# Substitutions in an antibody Fv against a PDZ domain-containing protein

The target was a PDZ domain-containing protein from Blastopirellula marina: MTSWDLSRQVFGGMRLKDLEPQQRKDLGLSDDQLGLAVRHVGKYGDHAVAQKAGVQVGDVITSIAGIEDNVNESNLLARLANETKRGQEVEVTLLRNGKTQRTNFRLQ

Starting Fv, with heavy chain (HC) and light chain (LC) each numbered sequentially: VH: EVQLVESGGGLVQPDGSLRLSCAVSGYPDDDYFWINWIRQTPGKGLEWVASVDTDNYASYNPSVKGRITISRDGSKNTFYLQMNSLRAEDTAVYYCAKQDETDDGLWLGVWGQGTLVTVSS VL: DIQLTQSPSSLSASVGDRVTITCRASKSLTDDGDNYLNWYQQKPGRAPKLLIYAASKLKSGVPSRFSGSGSGTHFTLTISSLQPEDFATYYCQQAKSSLWTFGQGTKVEIK

A model of the two together, with the target as the first chain:
């Protein structure tokens, strides 16, 4: 299964990227806190689920499906692929412009 | 305007190797996108070969698994298709193609003009 | 794997004719009203050019005489009044699965 298809499957069509240590510090993230930058948000069909939930490029994901610990993008992808099911509602917490926001979407 | 230019095609012996290049221009350097390689033979039509994004995450057609590697030059706007253990069925025109800025990698709005690879004894 | 079969494989037509090309998929390309089927035009010696995406959406700059329709496993491309520049080969392509596949092509020739 490709990384693109996994992103559709478990990230609602968004692509995430690890933050550099300085970026985490500038955002006020603790060393054990999840912080992955939204690099891309899909816009069509099953790839647009996060977009329709209001996720934007530049958001920083601090919680997804109850996962809040500091894992890198690849490990988060693998955990969600093993721990979630098609049709499952997942809750997402993100930072945008220094403010916490919450949303949810259904996995495809 | 985004432009794609392929190069590196040519005549190669069976079991040989060849590296194709796709030079991408006309976009901001820090944009996120995918480059796809599509090949075309006179009898078999169009076949998707591989994709790679700007972060070097790659996907491959099972038909080329283990023989083809796709990658991005980390600091350049050039994407490579490394082809090894070449066979007669790899003879094709190879295109690189990209989604336009409004797609999710689901359709190919921008294409290069192609480069011919011929595998013959 | 999702196989695409186009009909006809070739056709001859005159300028002004209405042309309809079909693409049949071995599995549904539709999910919740979204269609993962695209159409490309290719002229000899040139790269394919995107015409229609998401079954029915016209790519910017493509003449309105081109239209696409269909859902599920059956899709059509229609050229309402064929022009001299429309003599080409047309391909459907699916993006429903991660293994993208193309139809075998339909060649539209001058009669």
């Amino acid at each position: 299964m490709t990384s693109w298809d996994l992103s559709r499957q478990v990230f609602g069509g968004m692509r995430l990227k690890d933050l550099e240590p300085q970026q985490r510090k500038d955002l006020g993230l603790s060393d054990d806190q999840l912080g992955l930058a939204v690099r891309h948000v899909g816009k069509y069909g099953d790839h647009a689920v996060a977009q329709k939930a209001g996720v934007q490029v530049g958001d920083v994901i601090t919680s997804i499906a109850g996962i809040e610990d500091n894992v890198n993008e690849s490990n988060l992808l693998a955990r969600l692929a093993n721990e979630t099911k098609r049709g499952q509602e997942v809750e997402v917490t993100l930072l945008r412009n220094g403010k916490t926001q919450r949303t949810n979407f259904r996995l495809q | 305007e985004v432009q794609l230019v392929e190069s590196g095609g040519g005549l190669v012996q069976p079991d040989g190797s060849l590296r194709l290049s796709c030079a991408v221009s006309g976009y901001p350097d820090d944009d996120y996108f995918w480059i796809n390689w599509i090949r075309q033979t006179p009898g078999k039509g169009l076949e998707w070969v591989a994709s790679v994004d700007t972060d070097n995450y790659a996907s491959y057609n099972p038909s080329v698994k283990g023989r083809i590697t796709i990658s991005r030059d980390g600091s350049k706007n050039t994407f490579y298709l490394q082809m090894n253990s070449l066979r007669a069925e790899d003879t094709a025109v190879y295109y690189c193609a990209k989604q336009d800025e409004t797609d999710d990698g689901l359709w190919l709005g921008v294409w290069g003009q192609g480069t011919l690879v011929t595998v013959s004894s | 794997d999702i196989q695409l079969t186009q009909s006809p494989s070739s056709l001859s037509a005159s300028v002004g004719d209405r042309v309809t090309i079909t693409c049949r998929a071995s599995k549904s390309l539709t999910d919740d009203g979204d269609n993962y089927l695209n159409w490309y035009q290719q002229k000899p010696g040139r790269a394919p050019k995107l015409l229609i995406y998401a079954a029915s959406k016209l790519k910017s700059g493509v003449p309105s005489r081109f239209s696409g329709s269909g859902s599920g496993t059956h899709f059509t491309l229609t050229i309402s009044s064929l022009q001299p520049e429309d003599f080409a080969t047309y391909y459907c392509q699916q993006a429903k699965s991660s293994l993208w596949t193309f139809g075998q092509g339909t060649k539209v020739e001058i009669k």

All structures and binding effects described here were predicted by computation, and none was measured at the bench.

Trial 1. HC p.Trp107Phe + LC p.Asp34Phe + LC p.Tyr36Arg left predicted affinity about unchanged, so the starting design remained the template, the best design so far. All three original residues had rested against target Tyr44. Neither phenylalanine made a lasting contact, while LC Arg36 kept the packing but lost the tyrosine's hydrogen bond to the target Asp46 backbone. HC Glu101 replaced HC Asp104 in bonding to the backbone of target Lys43 and Tyr44, a rearrangement that may have cushioned the losses.

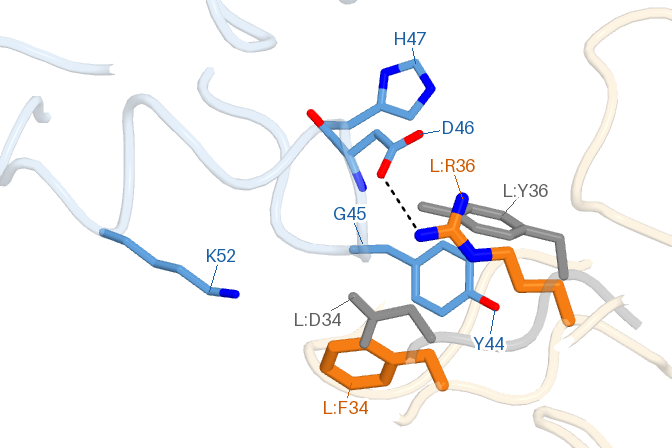
LC p.Tyr36Arg + LC p.Asp34Phe beside target Tyr44, Gly45 and Asp46, with old side chains gray, new ones orange and target residues blue. Each close-up shows one of several predicted models, with close polar atoms joined by dashes; the discussion ignores those that don't recur across predictions.

Trial 2. HC p.Ser59Pro + HC p.Leu106Val + LC p.Tyr36Ser was predicted to destabilize the complex. In the template, HC Ser59 met target Thr2, HC Leu106 lay against target Tyr44 and His47, and LC Tyr36 also supported Tyr44. The variant could not be placed reliably, but shortening two neighbors of that target ring plausibly left it poorly packed.

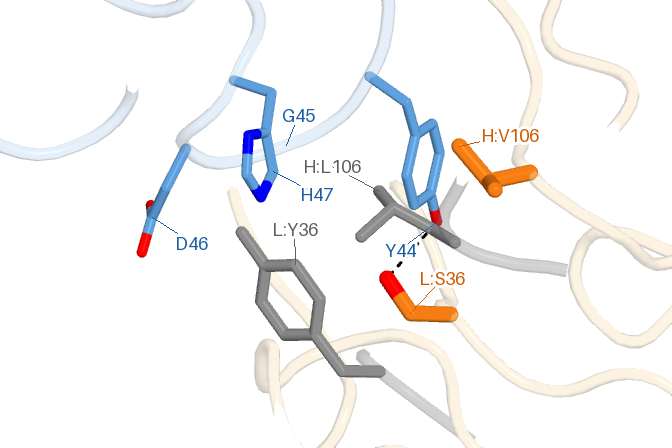
LC p.Tyr36Ser + HC p.Leu106Val around target Tyr44, Asp46 and His47.

Trial 3. HC p.Asp30Ser + HC p.Asp55Gly + HC p.Asp104Asn + HC p.Leu106Ile gave a poorer predicted binder, with no dependable binding geometry. HC Asp55 had formed salt bridges with target Lys17 and Arg39, HC Asp104 had held the target backbone at Lys43 and Tyr44, and HC Asp30 had grazed target Arg39. Removing three carboxylates from this basic surface was a likely cause, though the isoleucine could also have mattered.

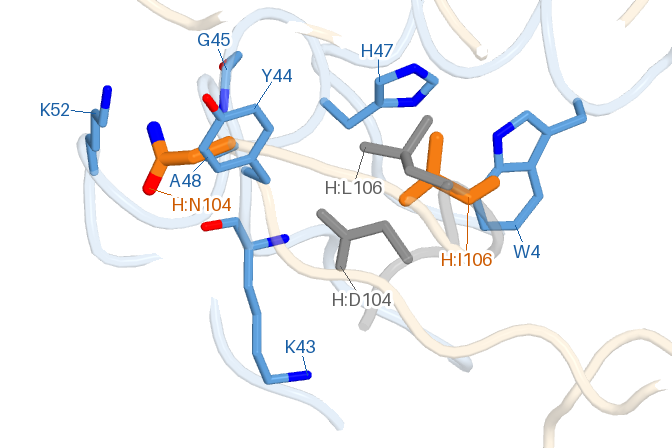
HC p.Asp104Asn + HC p.Leu106Ile, overlaid on the template's pose, near target Lys43, Tyr44 and His47.

Trial 4. With HC p.Asp55Phe + LC p.Tyr36Leu, predicted affinity decreased. The new contacts were uncertain, but phenylalanine had no charge to offer target Lys17 and Arg39, and leucine had no hydroxyl for the target Asp46 backbone. Hydrophobic side chains were apparently a poor exchange for one or both of these polar interactions.

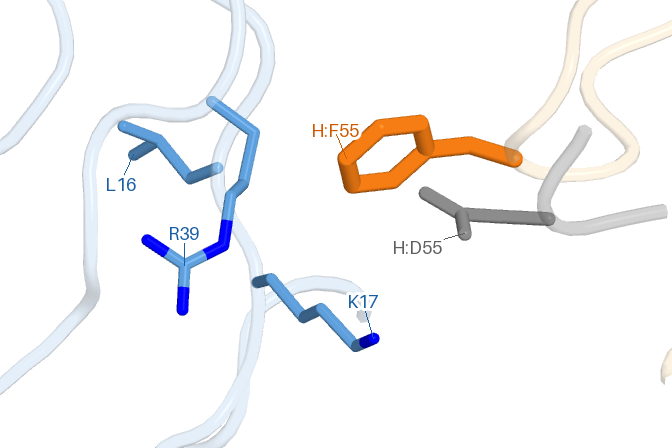
HC p.Asp55Phe next to target Lys17 and Arg39.

Trial 5. HC p.Leu106Thr + LC p.Asp34Trp was expected neither to help nor to hurt, and was not kept. HC Thr106 still met target Tyr44 but no longer His47, and LC Trp34 gave up the aspartate's packing against target Tyr44 and Gly45. HC Asp104 also lost its backbone bonds. New hydrogen bonds, from HC Thr54 to target Arg39 and HC Glu101 to target His40, may have compensated.

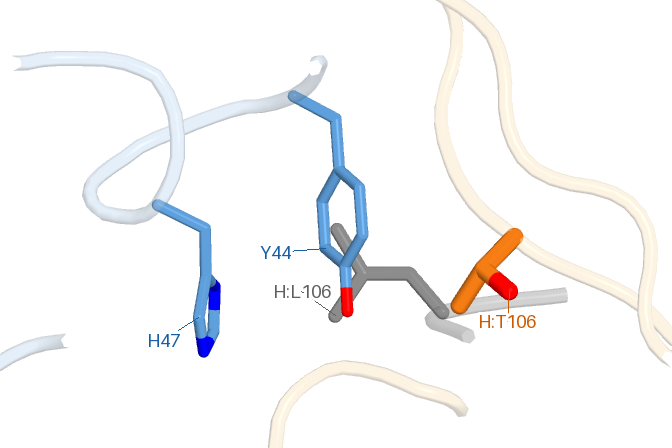
HC p.Leu106Thr with target Tyr44 and His47.

Trial 6. HC p.Trp34Arg + HC p.Tyr57Thr + HC p.Ser59Arg + HC p.Thr102Ser was expected to reduce affinity. HC Trp34 had packed against target Trp4 and HC Ser59 against target Thr2, whereas the other two residues only brushed the target. No convincing complex emerged. Losing the aromatic contact and adding two arginines near an already basic site were both plausible penalties.

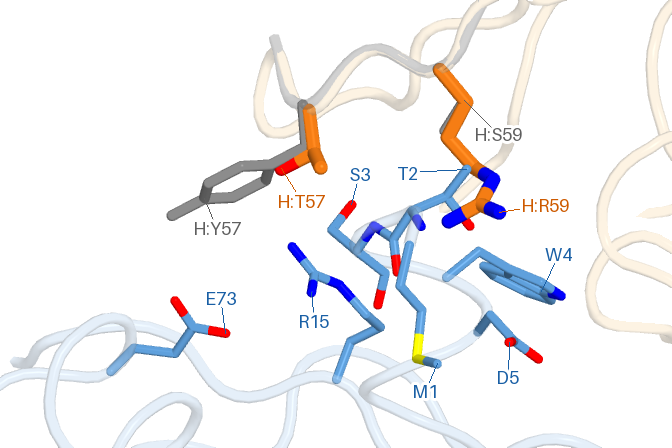
HC p.Tyr57Thr + HC p.Ser59Arg, overlaid on the template's pose, near target Thr2, Ser3, Trp4 and Arg15.

Trial 7. HC p.Asp30His + HC p.Tyr32Glu + HC p.Gln99Phe was predicted to stabilize the complex greatly and became the template. HC Tyr32 had lain across target Arg15, Arg39 and His40, while the glutamate simply hydrogen-bonded to His40. HC Asp53 took over the salt bridge to target Arg39 from HC Asp55, and HC Tyr57 settled against target Lys17. Neither HC His30 nor HC Phe99 engaged the target steadily. An acid may have suited this basic patch, but the contacts did not explain so large a gain.

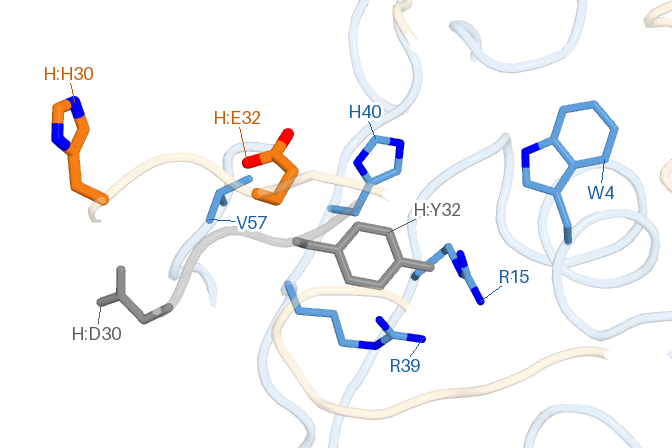
HC p.Tyr32Glu + HC p.Asp30His by target Arg15, Arg39 and His40.

Trial 8. HC p.Asp55Ser + HC p.Gly105Tyr + LC p.Asp31Asn made a much poorer predicted binder. Each new residue found a target partner: HC Ser55 hydrogen-bonded to Arg15, HC Tyr105 leaned on Tyr44, and LC Asn31 hydrogen-bonded to Asp46. However, the Fv shifted, gaining contacts at target Thr2 and Ser3 while losing its salt bridges to target Lys17 and Arg39 and the bond from HC Glu32 to target His40. Those losses probably outweighed the additions.

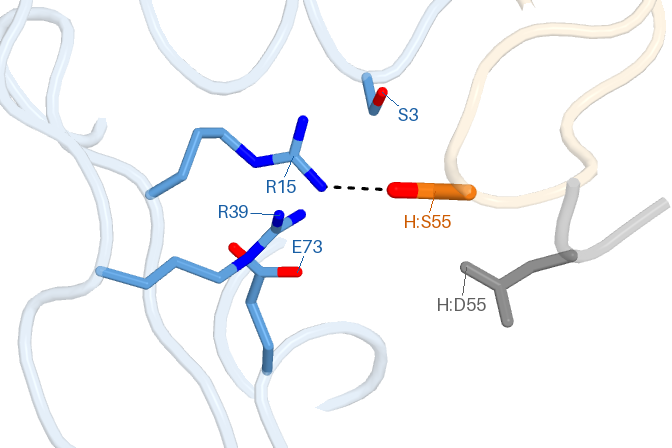
HC p.Asp55Ser near target Arg15 and Arg39, with the old binder overlaid on the new pose.

Trial 9. After HC p.Leu106Val + LC p.Tyr36Asn, predicted affinity decreased sharply. HC Val106 still met target Tyr44 and added target Trp4. LC Asn36 hydrogen-bonded to Tyr44 but supplied neither the old ring's packing nor its bond to the target Asp46 backbone. Neighboring LC Asp31, Asp34 and Asn35 also lost contacts with this target loop, suggesting that LC Tyr36 had helped seat them.

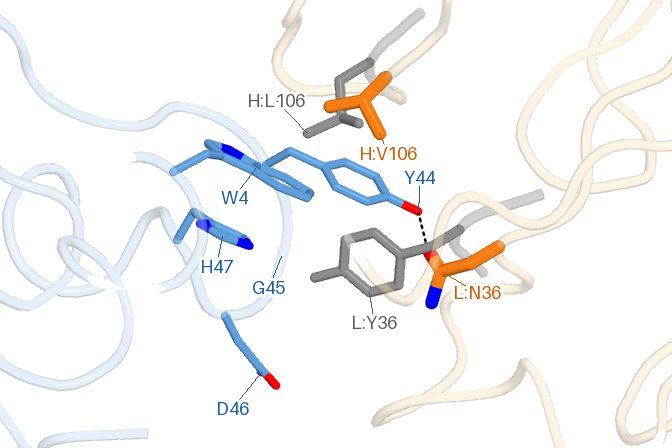
LC p.Tyr36Asn + HC p.Leu106Val among target Trp4, Tyr44 and Asp46.

Trial 10. HC p.Asp103Tyr + LC p.Tyr36Leu + LC p.Ser98Asp was expected to hurt badly, and its binding mode was unresolved. HC Asp103 had been peripheral, but LC Ser98 had hydrogen-bonded to target Thr2 and Asp5 and touched Trp4. An aspartate there could have repelled target Asp5, compounding the loss of the LC Tyr36 ring from target Tyr44.

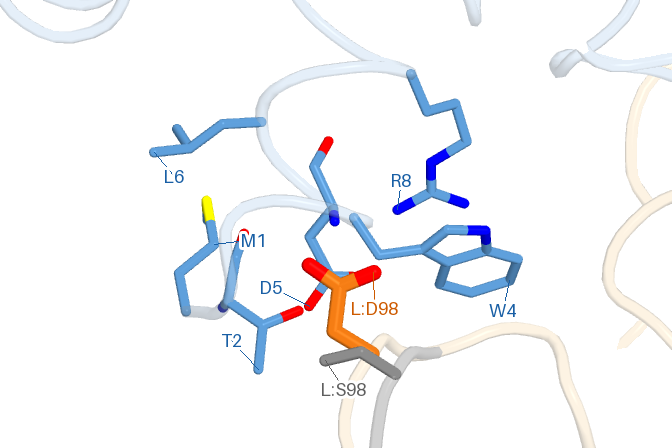
LC p.Ser98Asp, overlaid on the template's pose, beside target Thr2, Trp4 and Asp5.

Trial 11. HC p.Asp103Glu + LC p.Asp31Ser was expected to enhance affinity, and both substitutions entered the template. LC Asp31 had held a negative charge close to target Asp46, and serine replaced that repulsion with a hydrogen bond. HC Glu103 only skimmed target Lys43, Tyr44 and Gln51. The serine offered the clearer chemical explanation, although neither substitution was tested alone.

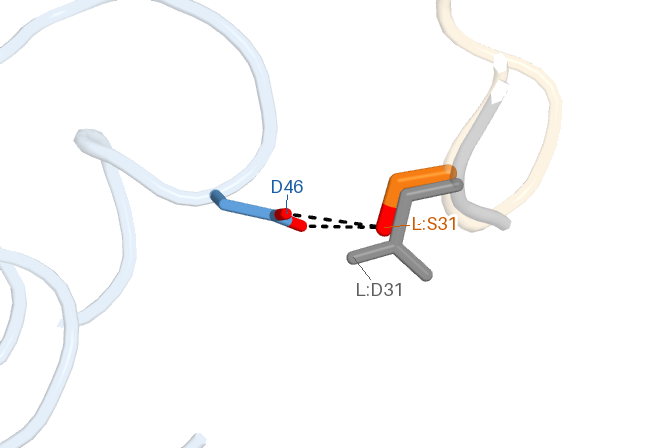
LC p.Asp31Ser opposite target Asp46.

Trial 12. HC p.Asp53Gly + HC p.Glu103Tyr was predicted to destabilize the complex. Glycine removed the salt bridge between HC Asp53 and target Arg39, while HC Glu32 released target His40 and HC Trp34 left target Trp4. New contacts, including HC Tyr103 against target Lys43 and HC Leu106 against target Trp4, seemingly could not make up the difference.

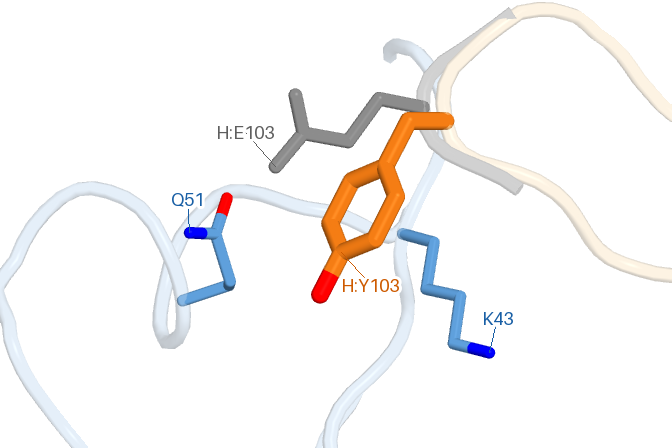
HC p.Glu103Tyr with target Lys43 and Gln51.

Trial 13. HC p.Glu32Phe + HC p.Asp55Glu + LC p.Trp100Tyr produced a better predicted binder, which became the template. HC Phe32 spread across target Arg15, Arg39 and His40, where the glutamate had reached only His40. HC Glu55 formed salt bridges with both target Lys17 and Arg39, perhaps through its extra methylene, whereas the outgoing template's aspartate paired only with Arg39. These gains appeared to outweigh the loss of the HC Asp53 salt bridge and of the packing between LC Trp100 and target Trp4.

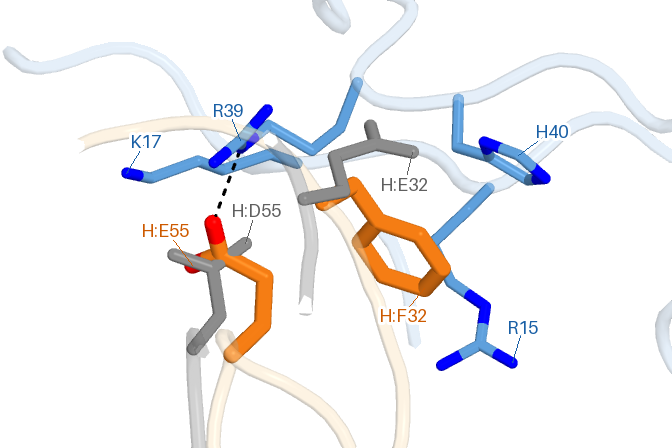
HC p.Glu32Phe + HC p.Asp55Glu by target Arg15, Lys17, Arg39 and His40.

Trial 14. With HC p.His30Asn + HC p.Glu101Asp + LC p.Ala95Val + LC p.Ser98Pro, predicted affinity increased, and all four were carried forward. HC Asn30 kept a main-chain bond to target Arg39, and HC Asp101 kept the glutamate's hold on the target Lys43 and Tyr44 backbone. LC Pro98 traded the serine's hydrogen bonds for packing against target Asp5, and LC Val95 made no lasting contact. These direct contacts hardly explained the gain. Subtle reseating might have, since HC Asp31, Trp48 and Asp53 newly engaged target Arg39, Thr2 and Ser3, respectively.

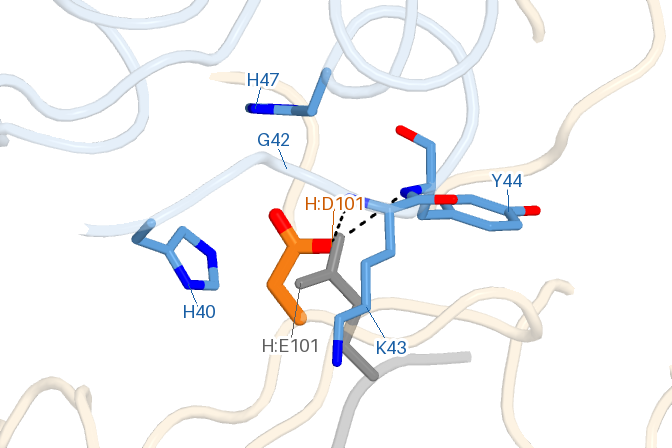
HC p.Glu101Asp alongside target Gly42, Lys43 and Tyr44.

Trial 15. HC p.Asn30Asp + HC p.Phe99Leu + HC p.Thr102Ser + LC p.Asn35Ser gave a comparable predicted binder, so the template stood. HC Asp30 and LC Ser35 preserved the bonds to target Arg39 and Tyr44, presumably because these came from the binder's main chain. HC Leu99 reached target Trp4, but HC Asp101 lost its bond to target Tyr44 and LC Pro98 slipped off target Asp5.

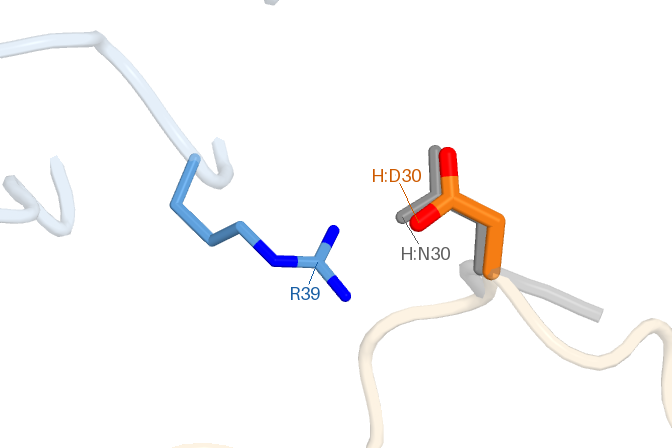
HC p.Asn30Asp near target Arg39.

The best design overall came from trial 14. It combined the surviving substitutions of trials 7, 11, 13 and 14, had a confidently modelled interface, and was a far better predicted binder than the start.

Final Fv: VH: EVQLVESGGGLVQPDGSLRLSCAVSGYPDNDFFWINWIRQTPGKGLEWVASVDTENYASYNPSVKGRITISRDGSKNTFYLQMNSLRAEDTAVYYCAKFDDTEDGLWLGVWGQGTLVTVSS VL: DIQLTQSPSSLSASVGDRVTITCRASKSLTSDGDNYLNWYQQKPGRAPKLLIYAASKLKSGVPSRFSGSGSGTHFTLTISSLQPEDFATYYCQQVKSPLYTFGQGTKVEIK

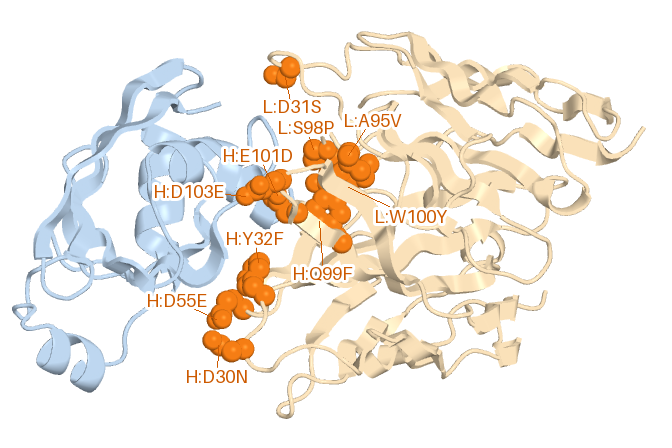
The whole final complex, with the target pale blue, the binder pale orange and side chains that differ from the start as orange spheres.

Because substitutions always came in groups, the preferences at single positions remained inferences. At the target's basic strands, the predictions favored acids beside an aromatic ring: HC Glu55 for Lys17 and Arg39, HC Asp53 for Arg15, and HC Phe32 across Arg15, Arg39 and His40, although glutamate at HC 32 had also accompanied a large gain. At the target loop from Gly42 to Asp46, they favored an acid at HC 101 to accept backbone hydrogen bonds, LC Tyr36 to pack against Tyr44, and a small, neutral LC Ser31 facing Asp46. At the target's N-terminal segment, they favored mostly ring-bearing partners, with HC Trp34 on Trp4, HC Trp48 and Tyr57 on Thr2, and LC Pro98 and Tyr100 at Asp5.

The predictions disfavored designs that removed the acid at HC 53 or 55, put arginines at HC 34 and 59, or had aspartate at LC 31 or 98, opposite target Asp46 and Asp5. They also disfavored every design that shortened LC Tyr36 to serine, leucine or asparagine. Only arginine, long enough to keep packing against target Tyr44, appeared to be tolerated in its place.